The surface that this nanobody covered on its target, a CBS domain-containing protein from Bdellovibrionota, ran along a helix bearing both charged and hydrophobic side chains and spread onto neighboring loops and strands. The binder met it with all three CDRs and part of its framework.

Target sequence: MTKKIPQIQRYMTTTPVTIGSQESLQSAKSIMSELNIRHLPVVNEGSILGVISARDIDFIQGIRGTDLATQKVKDAMTVEPYIVSAETELAEVCDVMASQKIGSVLVQDNKKLVGIFTWVDALNAMAELMQTRLK

Starting nanobody: QVQLVESGGGLVQPGGSLRLSCAASGFTFSDYQMYWVRQAPGKGPEWLSHMQANSDIKKYTDSVKGRFTISRDNAKNTLYLQMNSLKPDDTAVYYCVAYMKFFDGPDYWGQGTQVTVSS

Co-folded model of the target and the binder:
């Protein structure tokens, strides 16, 4: 029996919390801290604009001092994030993340954001697959 | 060894132009998001412009938008800042900064190049 490569939708975080591009970096940092997450999709009125990470915020805070309340998500976010369909194979996504040095991927269905897949999700998927398929 | 070496600074009159260069070595230049940051006397650092890694996407802070143009040449491992319509308020030390989004690690900073805008 041949085992299939799982699709990204099996391991992605579904219905991710998002943030608008005009919101402050302080708001983004607060959401990340409260939900214990490190990446937020940036969405305005249903349109995916980018991804912002906790590392991005820390970097900007070091440059512009400590006033994250006046700095906007759009100034620190990654524009043109890697976006895949829910049916994309896990191996393909991980391969691109590694080769392109990308920490998160957005998952879309018919131009609608349906999930996010982070390098932490990739590690969890690897641990599960190793425990269930390589015993 | 990582190196970022800025050049092209100097004294210029208001309304003048300068072109800054930043020569990079010791890392895969195209994988890094690159910033120009300046620090005026007695003030904290201010980011001015950046380019995303592996992309032509450029961002500018409002105070320089329309006057400054960032570019990079990945084949030459060099970042540029074309500065036009310079004002006395642009007087600062200008730094090239390399930032890797994927991994936690040090940001790399050049030594800076002085730009002075004065009549």
């Amino acid at each position: 029996m041949t085992k299939k490569i799982p699709q990204i939708q099996r391991y992605m975080t579904t219905t991710p919390v998002t943030i608008g591009s005009q919101e402050s970096l302080q708001s983004a940092k607060s959401i990340m801290s409260e939900l214990n997450i490190r990446h937020l999709p940036v969405v305005n009125e249903g349109s995916i604009l980018g991804v912002i990470s906790a590392r991005d915020i820390d970097f900007i805070q070091g440059i512009r001092g400590t006033d994250l309340a006046t700095q906007k998500v759009k100034d620190a976010m990654t524009v043109e994030p890697y976006i895949v369909s829910a049916e994309t194979e896990l191996a393909e996504v991980c391969d691109v993340m590694a080769s392109q040095k990308i920490g998160s991927v957005l998952v879309q269905d018919n131009k609608k954001l349906v999930g996010i897949f982070t390098w932490v999700d990739a590690l969890n998927a690897m641990a599960e697959l190793m425990q269930t398929r390589l015993k | 060894q990582v190196q970022l070496v800025e050049s092209g600074g100097g004294l210029v009159q208001p309304g003048g132009s300068l072109r800054l260069s930043c020569a990079a070595s010791g890392f895969t230049f195209s994988d890094y998001q690159m910033y120009w940051v300046r620090q005026a006397p007695g003030k904290g650092p201010e980011w001015l412009s950046h380019m995303q890694a592996n992309s032509d996407i450029k961002k500018y802070t409002d105070s320089v938008k329309g006057r400054f143009t960032i570019s990079r040449d990945n084949a030459k491992n060099t970042l540029y800042l074309q500065m036009n319509s310079l004002k006395p308020d642009d007087t600062a030390v200008y730094y090239c900064v390399a930032y890797m989004k994927f991994f936690d690690g040090p940001d790399y900073w050049g030594q800076g190049t002085q730009v002075t805008v004065s009549s």

All structures and outcomes were computed rather than measured, with each effect inferred by comparing predicted interfaces. Residues are numbered sequentially along each chain, without an antibody numbering scheme. Each mutant was built on, and compared with, the best design so far, called the incumbent.

## Mutant 1: Asp31Leu

Consider Asp31Leu, which tended to worsen predicted binding. The binder's Asp31, in CDR1, only grazed target Lys101, and leucine did the same. The contacts therefore did not explain the loss, although removing a negative charge near a lysine may have cost some electrostatic attraction, which acts even without close contact. The starting design remained the incumbent.

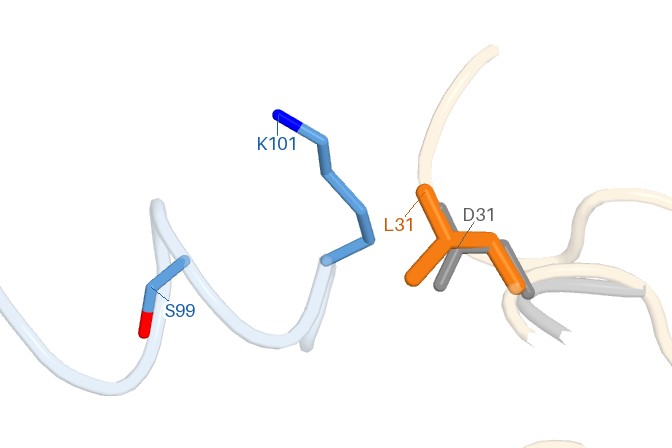
Asp31Leu is shown with the old side chain in gray, the new one in orange, and target Ser99 and Lys101 in blue. These views use one predicted model apiece and draw its polar contacts as dashes; the text counts only contacts that most of the models share.

## Mutant 2: Phe103Gln

Phe103Gln in CDR3 likely made a poorer binder than the incumbent. Both residues hydrogen-bonded to target Arg55 through their own backbone, so that bond could not account for the difference. A flexible, polar side chain may simply have suited this part of the loop less well than a nonpolar one. The substitution was dropped.

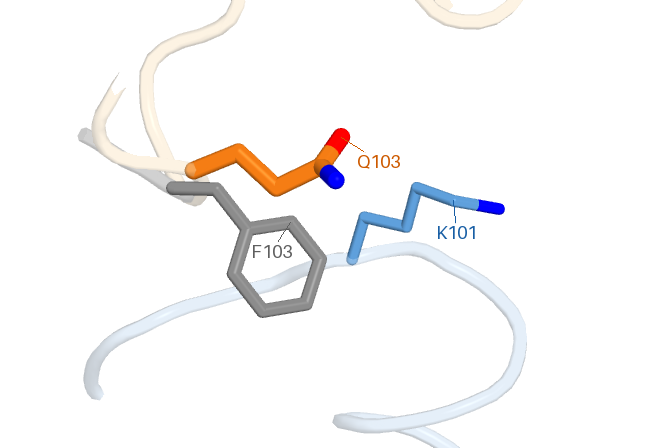
Phe103Gln is shown beside target Lys101.

## Mutant 3: Tyr99Lys

The binder bearing Tyr99Lys was predicted to stick to the target far worse than the incumbent. Tyr99, in CDR3, had rested against target Arg55 and Phe59 while hydrogen-bonding to Asp56 and to the backbone of Arg55 and Asp56. With lysine there, the model could not place the binder reliably.

A lysine near an aspartate can look attractive on paper. Tyrosine, however, offers a broad ring for packing and a hydroxyl held in a fixed position, and this stretch of helix probably needed that combination. Tyr99 stayed.

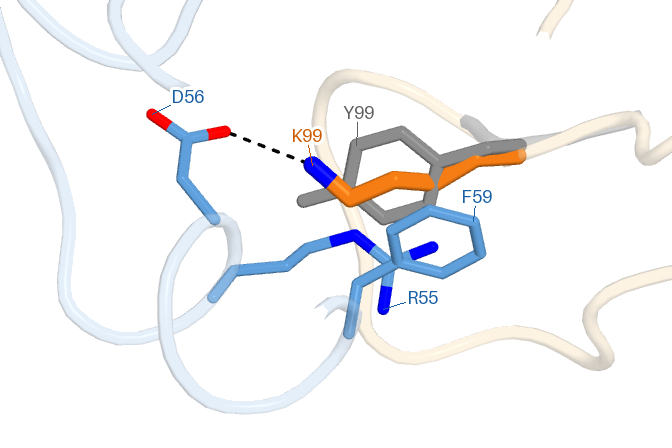
Tyr99Lys is shown with target Arg55, Asp56 and Phe59.

## Mutant 4: Ile57Leu

Ile57Leu, when placed in the incumbent, shifted predicted binding unfavorably. Ile57, in CDR2, had lain against Val79 and Glu80 in a target loop, whereas the leucine mutant's pose was too uncertain for its contacts to be read. The two side chains are isomers, so shape was the likelier cause than hydrophobicity: isoleucine branches next to the backbone, and leucine one carbon farther out. Isoleucine was retained.

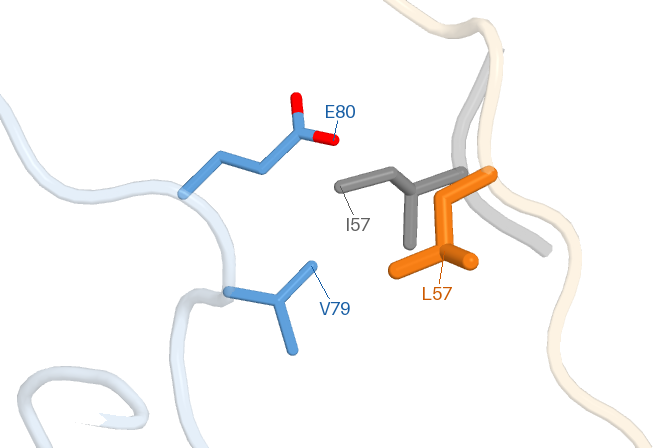
Ile57Leu is shown with target Val79 and Glu80.

## Mutant 5: Tyr35Phe

Per the model, binding after Tyr35Phe moved downward relative to the incumbent. Tyr35, in CDR1, had touched both Phe59 and Ile60 on the target helix, but phenylalanine reached only Phe59. Removing the hydroxyl made the side chain shorter as well as more hydrophobic, and the lost reach appeared to matter more. The starting design was kept.

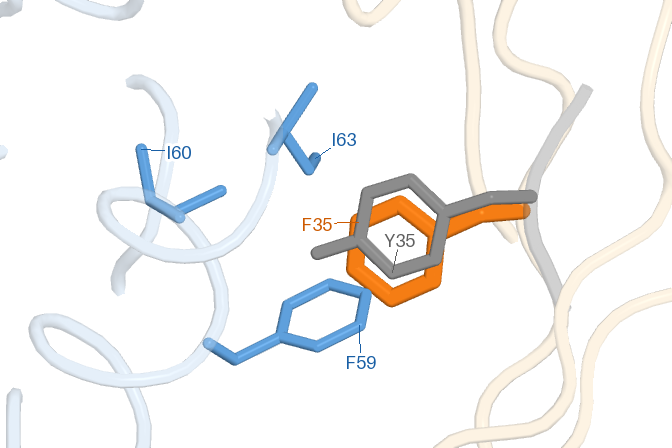
Tyr35Phe is shown with target Phe59, Ile60 and Ile63.

## Mutant 6: Tyr35Trp + His50Asn + Lys101Glu

Consider Tyr35Trp + His50Asn + Lys101Glu, which greatly improved predicted binding. The larger ring of Trp35 covered target Phe59 and Ile60 and extended to Ile63. In CDR2, Asn50 gave up the histidine's hydrogen bond to the backbone of target Asp75 and found no lasting partner.

In CDR3, the binder's Lys101 had formed a salt bridge with target Asp56 and a hydrogen bond to Thr78. Glu101 instead hydrogen-bonded to target His39 and Ser53, both able to donate to a carboxylate, and settled against the serine. Elsewhere, binder Lys59 gained a hydrogen bond to the backbone of target Met77, while binder Phe102 lost contact with target Trp119.

Wider coverage of the helix and the new polar partners were both plausible causes, but no substitution could be credited alone. All three were carried forward in the new incumbent.

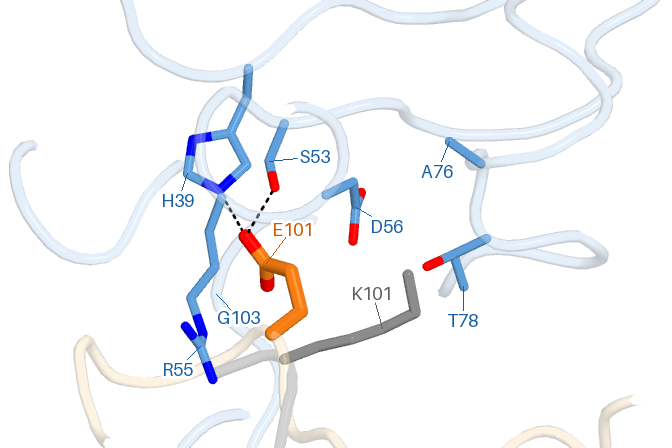
Lys101Glu is shown among target residues including His39, Ser53, Arg55, Asp56 and Thr78.

## Mutant 7: Asp104Ala

Asp104Ala in CDR3 likely made a better binder than the incumbent. Asp104 had formed a salt bridge with target Arg55 in the starting design, but by this stage it only brushed that residue, as did the alanine. Meanwhile, the backbone of binder Glu101 gained a hydrogen bond to target Arg55.

A carboxylate without a firm partner can be a burden at an interface, and removing it may have let the loop settle more favorably. Ala104 joined the incumbent.

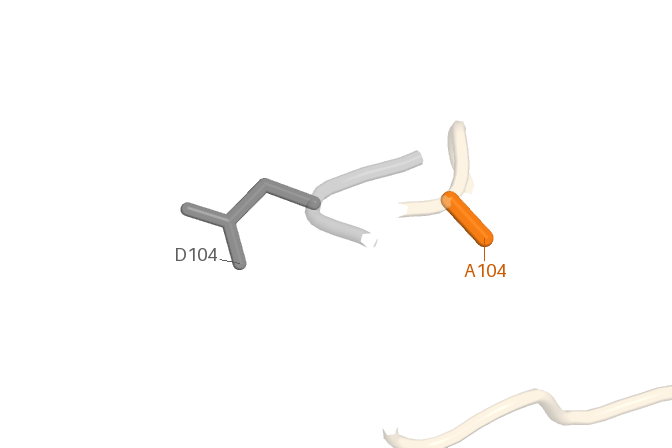
Asp104Ala is shown with the old binder laid onto the new pose and no target residue near enough to be drawn.

## Mutant 8: Ile57Val

The binder bearing Ile57Val was expected to stick to the target about as well as the incumbent. Valine preserved the packing against target Val79 and Glu80, and hydrogen bonds appeared from binder Ser55 to target Glu80 and from binder Lys59 to the backbone of target Lys74, with no net benefit. Valine shares isoleucine's branch at the beta carbon, which may explain why it was tolerated where leucine had not been. The incumbent kept Ile57.

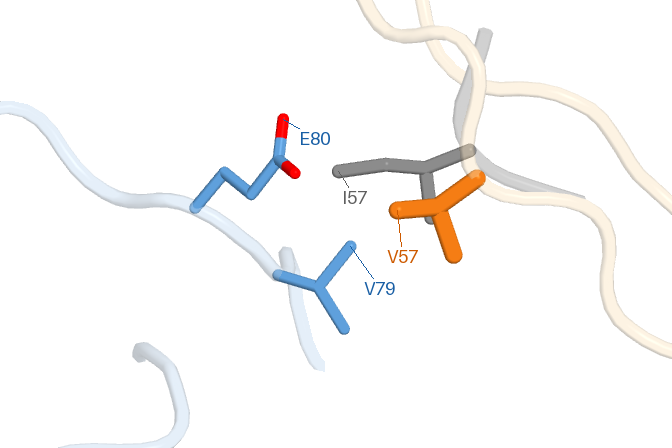
Ile57Val is shown with target Val79 and Glu80.

## Mutant 9: Trp35Tyr + Met100Asp + Asp107Glu

Trp35Tyr + Met100Asp + Asp107Glu, when placed in the incumbent, shifted computed binding sharply for the worse. Trp35 had covered target Phe59 and Ile60. In CDR3, Met100 had leaned on target Lys101 and bonded to Arg55 through its own backbone, while Asp107 had formed a salt bridge with target Arg55 and touched Phe59.

The mutant yielded no trustworthy pose. A smaller ring, a charge replacing a nonpolar chain and a lengthened salt-bridge partner could each have contributed. None was carried forward.

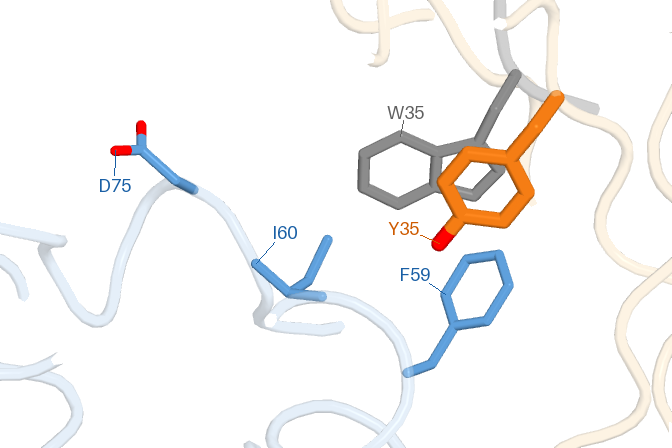
Trp35Tyr is shown with target Phe59, Ile60 and Asp75.

## Mutant 10: Val97Arg

Per the model, binding after Val97Arg moved steeply downward from that of the incumbent. At the base of CDR3, arginine still touched target Phe59, as valine had, but its surroundings changed. Binder Asp107 lost its salt bridge with target Arg55, framework Trp47 lost contact with target Ile63, and framework Pro45 picked up target Arg64.

A long, charged side chain probably could not fit this hydrophobic spot without disturbing its neighbors, a cost that its own contacts would not have revealed. Val97 stayed.

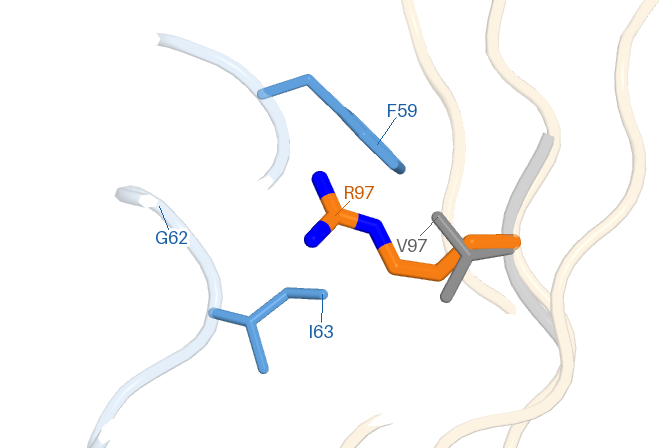
Val97Arg is shown with target Phe59, Gly62 and Ile63.

## Mutant 11: Gly105Arg

Consider Gly105Arg, which tended to leave predicted binding alone. Gly105, in CDR3, had scarcely met target Arg55, whereas Arg105 hydrogen-bonded to it, and binder Phe103 came against target Trp119. The new bond used the binder's backbone, so the added side chain may have had little to do. The incumbent was unchanged.

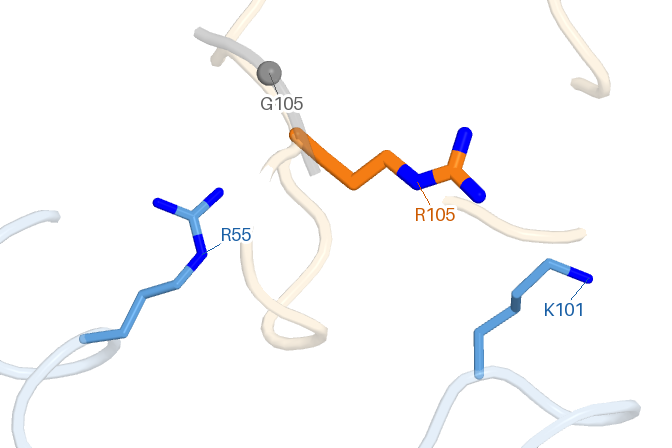
Gly105Arg is shown with target Arg55 and Lys101.

## Mutant 12: Phe103Pro

Phe103Pro in CDR3 likely gave a better binder than the incumbent. Phe103 had no consistent target contact by then, while proline nestled against target Lys101. Other binder residues gained packing too: Asp31 against target Lys101, Phe102 against target Trp119, and Ala104 against target Arg55. Binder Glu101 lost its hydrogen bond to target His39.

Proline restricts the backbone and offers a compact nonpolar surface, neither of which glutamine had provided here. It may thus have held the loop in a shape that suited the target. This mutant became the incumbent.

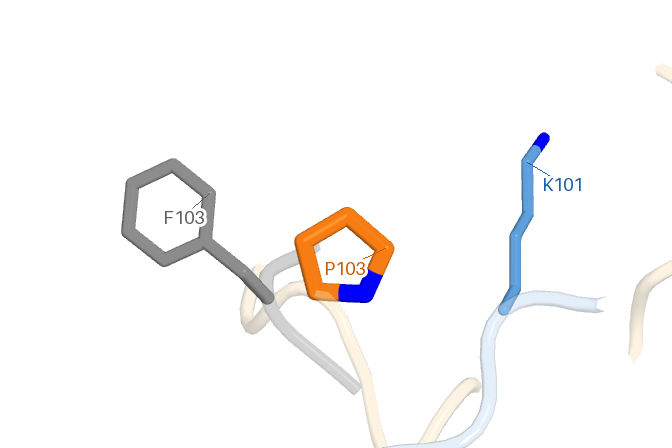
Phe103Pro is shown beside target Lys101.

## Mutant 13: Trp35Tyr + Gln52Lys + Ile57Gln

The binder bearing Trp35Tyr + Gln52Lys + Ile57Gln was modelled as sticking far worse than the incumbent. Tyr35 kept target Phe59 but lost Ile60. In CDR2, Lys52 still touched target Thr78 but lost the glutamine's packing on Val79 and its hydrogen bond to that residue's backbone. Gln57 kept target Val79 but lost Glu80.

Binder Trp47 also lost a hydrogen bond to target Gln71. New bonds from binder Lys59 to the backbone of target Lys74 and from binder Glu101 to target His39 did not compensate. The fit seemed to loosen along both helix and loop, though the blame could not be divided, and the mutant was discarded.

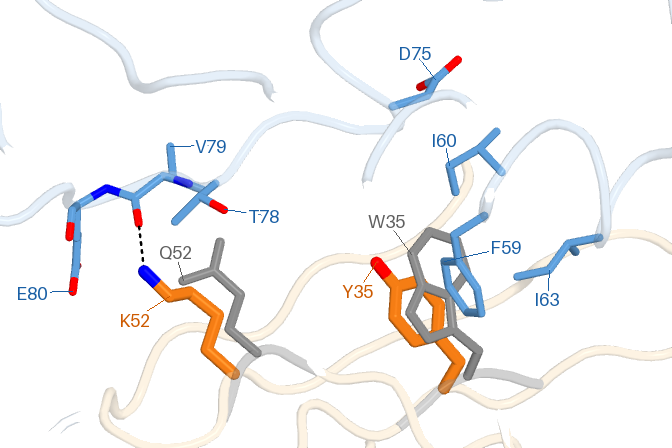
Gln52Lys and Trp35Tyr are shown with target residues including Phe59, Ile60, Thr78 and Val79.

## Mutant 14: Trp35Leu + Phe102Trp + Asp107Ile

Trp35Leu + Phe102Trp + Asp107Ile, when placed in the incumbent, shifted predicted binding unfavorably. Leu35 reached target Phe59 but not Ile60, and Ile107 touched target Phe59 but could not replace the salt bridge with Arg55. In CDR3, Trp102 kept the phenylalanine's contacts with target Lys101, Ile102, Gly103 and Trp119.

Farther away, binder Asp31 lost a salt bridge with target Lys101, and binder Trp47 parted from target Gln71 and Asp75, while binder Lys59 gained a bond to the backbone of target Lys74. The contacts cast more suspicion on positions 35 and 107, but Trp102 was not tested alone. The incumbent stood.

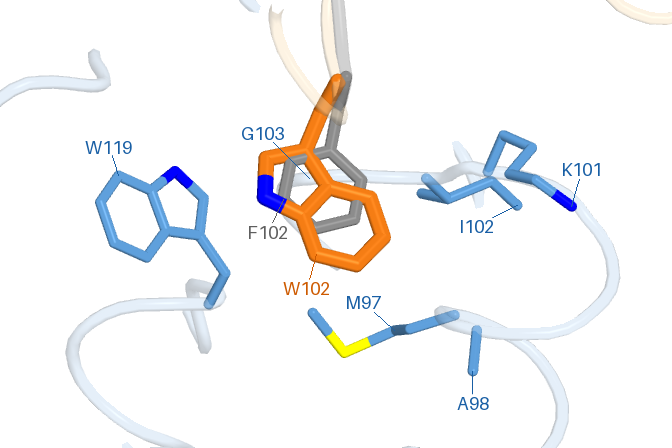
Phe102Trp is shown with target residues including Lys101, Ile102, Gly103 and Trp119.

## Mutant 15: Phe102His

Per the model, binding after Phe102His moved far below that of the incumbent. Phe102 had occupied the patch formed by target Lys101, Ile102, Gly103 and Trp119, whereas histidine made only a hydrogen bond from its backbone to target Arg55. Binder Pro103 shifted from target Lys101 to Trp119, and binder Glu101 lost its backbone bond to target Arg55. Binder Lys59 traded packing on target Asp75 for a bond to the backbone of Lys74.

Histidine is aromatic, but it was probably too small and polar for this patch. Phe102 was retained.

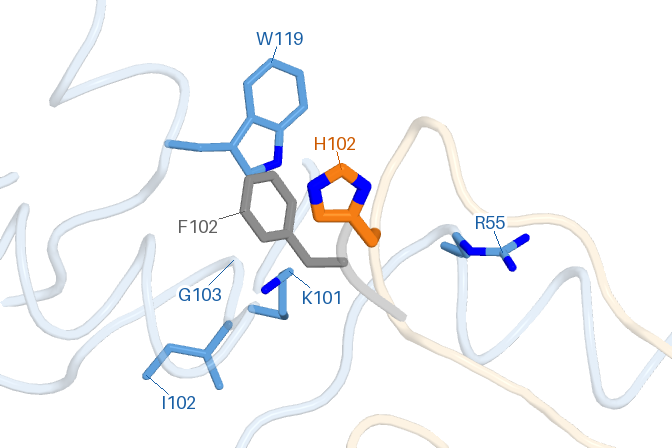
Phe102His is shown with target Arg55, Lys101, Ile102, Gly103 and Trp119.

## The final design

The best design overall was mutant 12, which carried Tyr35Trp + His50Asn + Lys101Glu + Phe103Pro + Asp104Ala. It was predicted to bind far better than the starting nanobody, and its interface was modelled with confidence.

Final sequence: QVQLVESGGGLVQPGGSLRLSCAASGFTFSDYQMWWVRQAPGKGPEWLSNMQANSDIKKYTDSVKGRFTISRDNAKNTLYLQMNSLKPDDTAVYYCVAYMEFPAGPDYWGQGTQVTVSS

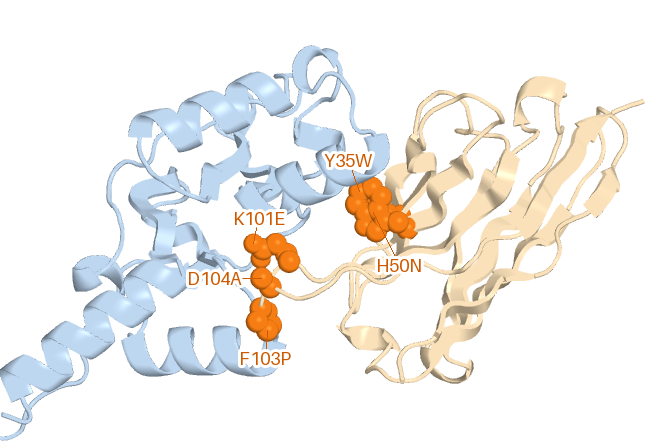
The whole final complex is shown with the target in pale blue, the binder in pale orange, and the side chains that differ from the start as orange spheres.

## What the predictions favored

Against target Phe59, Ile60 and Ile63, the predictions favored broad hydrophobic cover: a compact valine at binder position 97 and a large aromatic at 35, flanked by framework Val37, Pro45 and Trp47. Tryptophan at 35 arrived together with Asn50 and Glu101, so the evidence supported that group as a whole.

Around target Arg55 and Asp56, the favored binder supplied a tyrosine at 99, a salt-bridging aspartate at 107 and hydrogen bonds from the CDR3 backbone, with its Glu101 reaching target Ser53. The patch beside target Trp119 called for a hydrophobic aromatic at binder position 102, followed by proline and alanine. At the edges, the predictions preferred binder Asp31 near target Lys101 and a beta-branched nonpolar residue at 57, beside the Gln52 that bonded to the backbone of target Val79.

The changes to avoid, by these predictions, were above all long, positively charged side chains at binder positions 97 and 99 and a polar ring at 102. Leucine at 31 or 57, phenylalanine at 35 and glutamine at 103 carried smaller but clear penalties.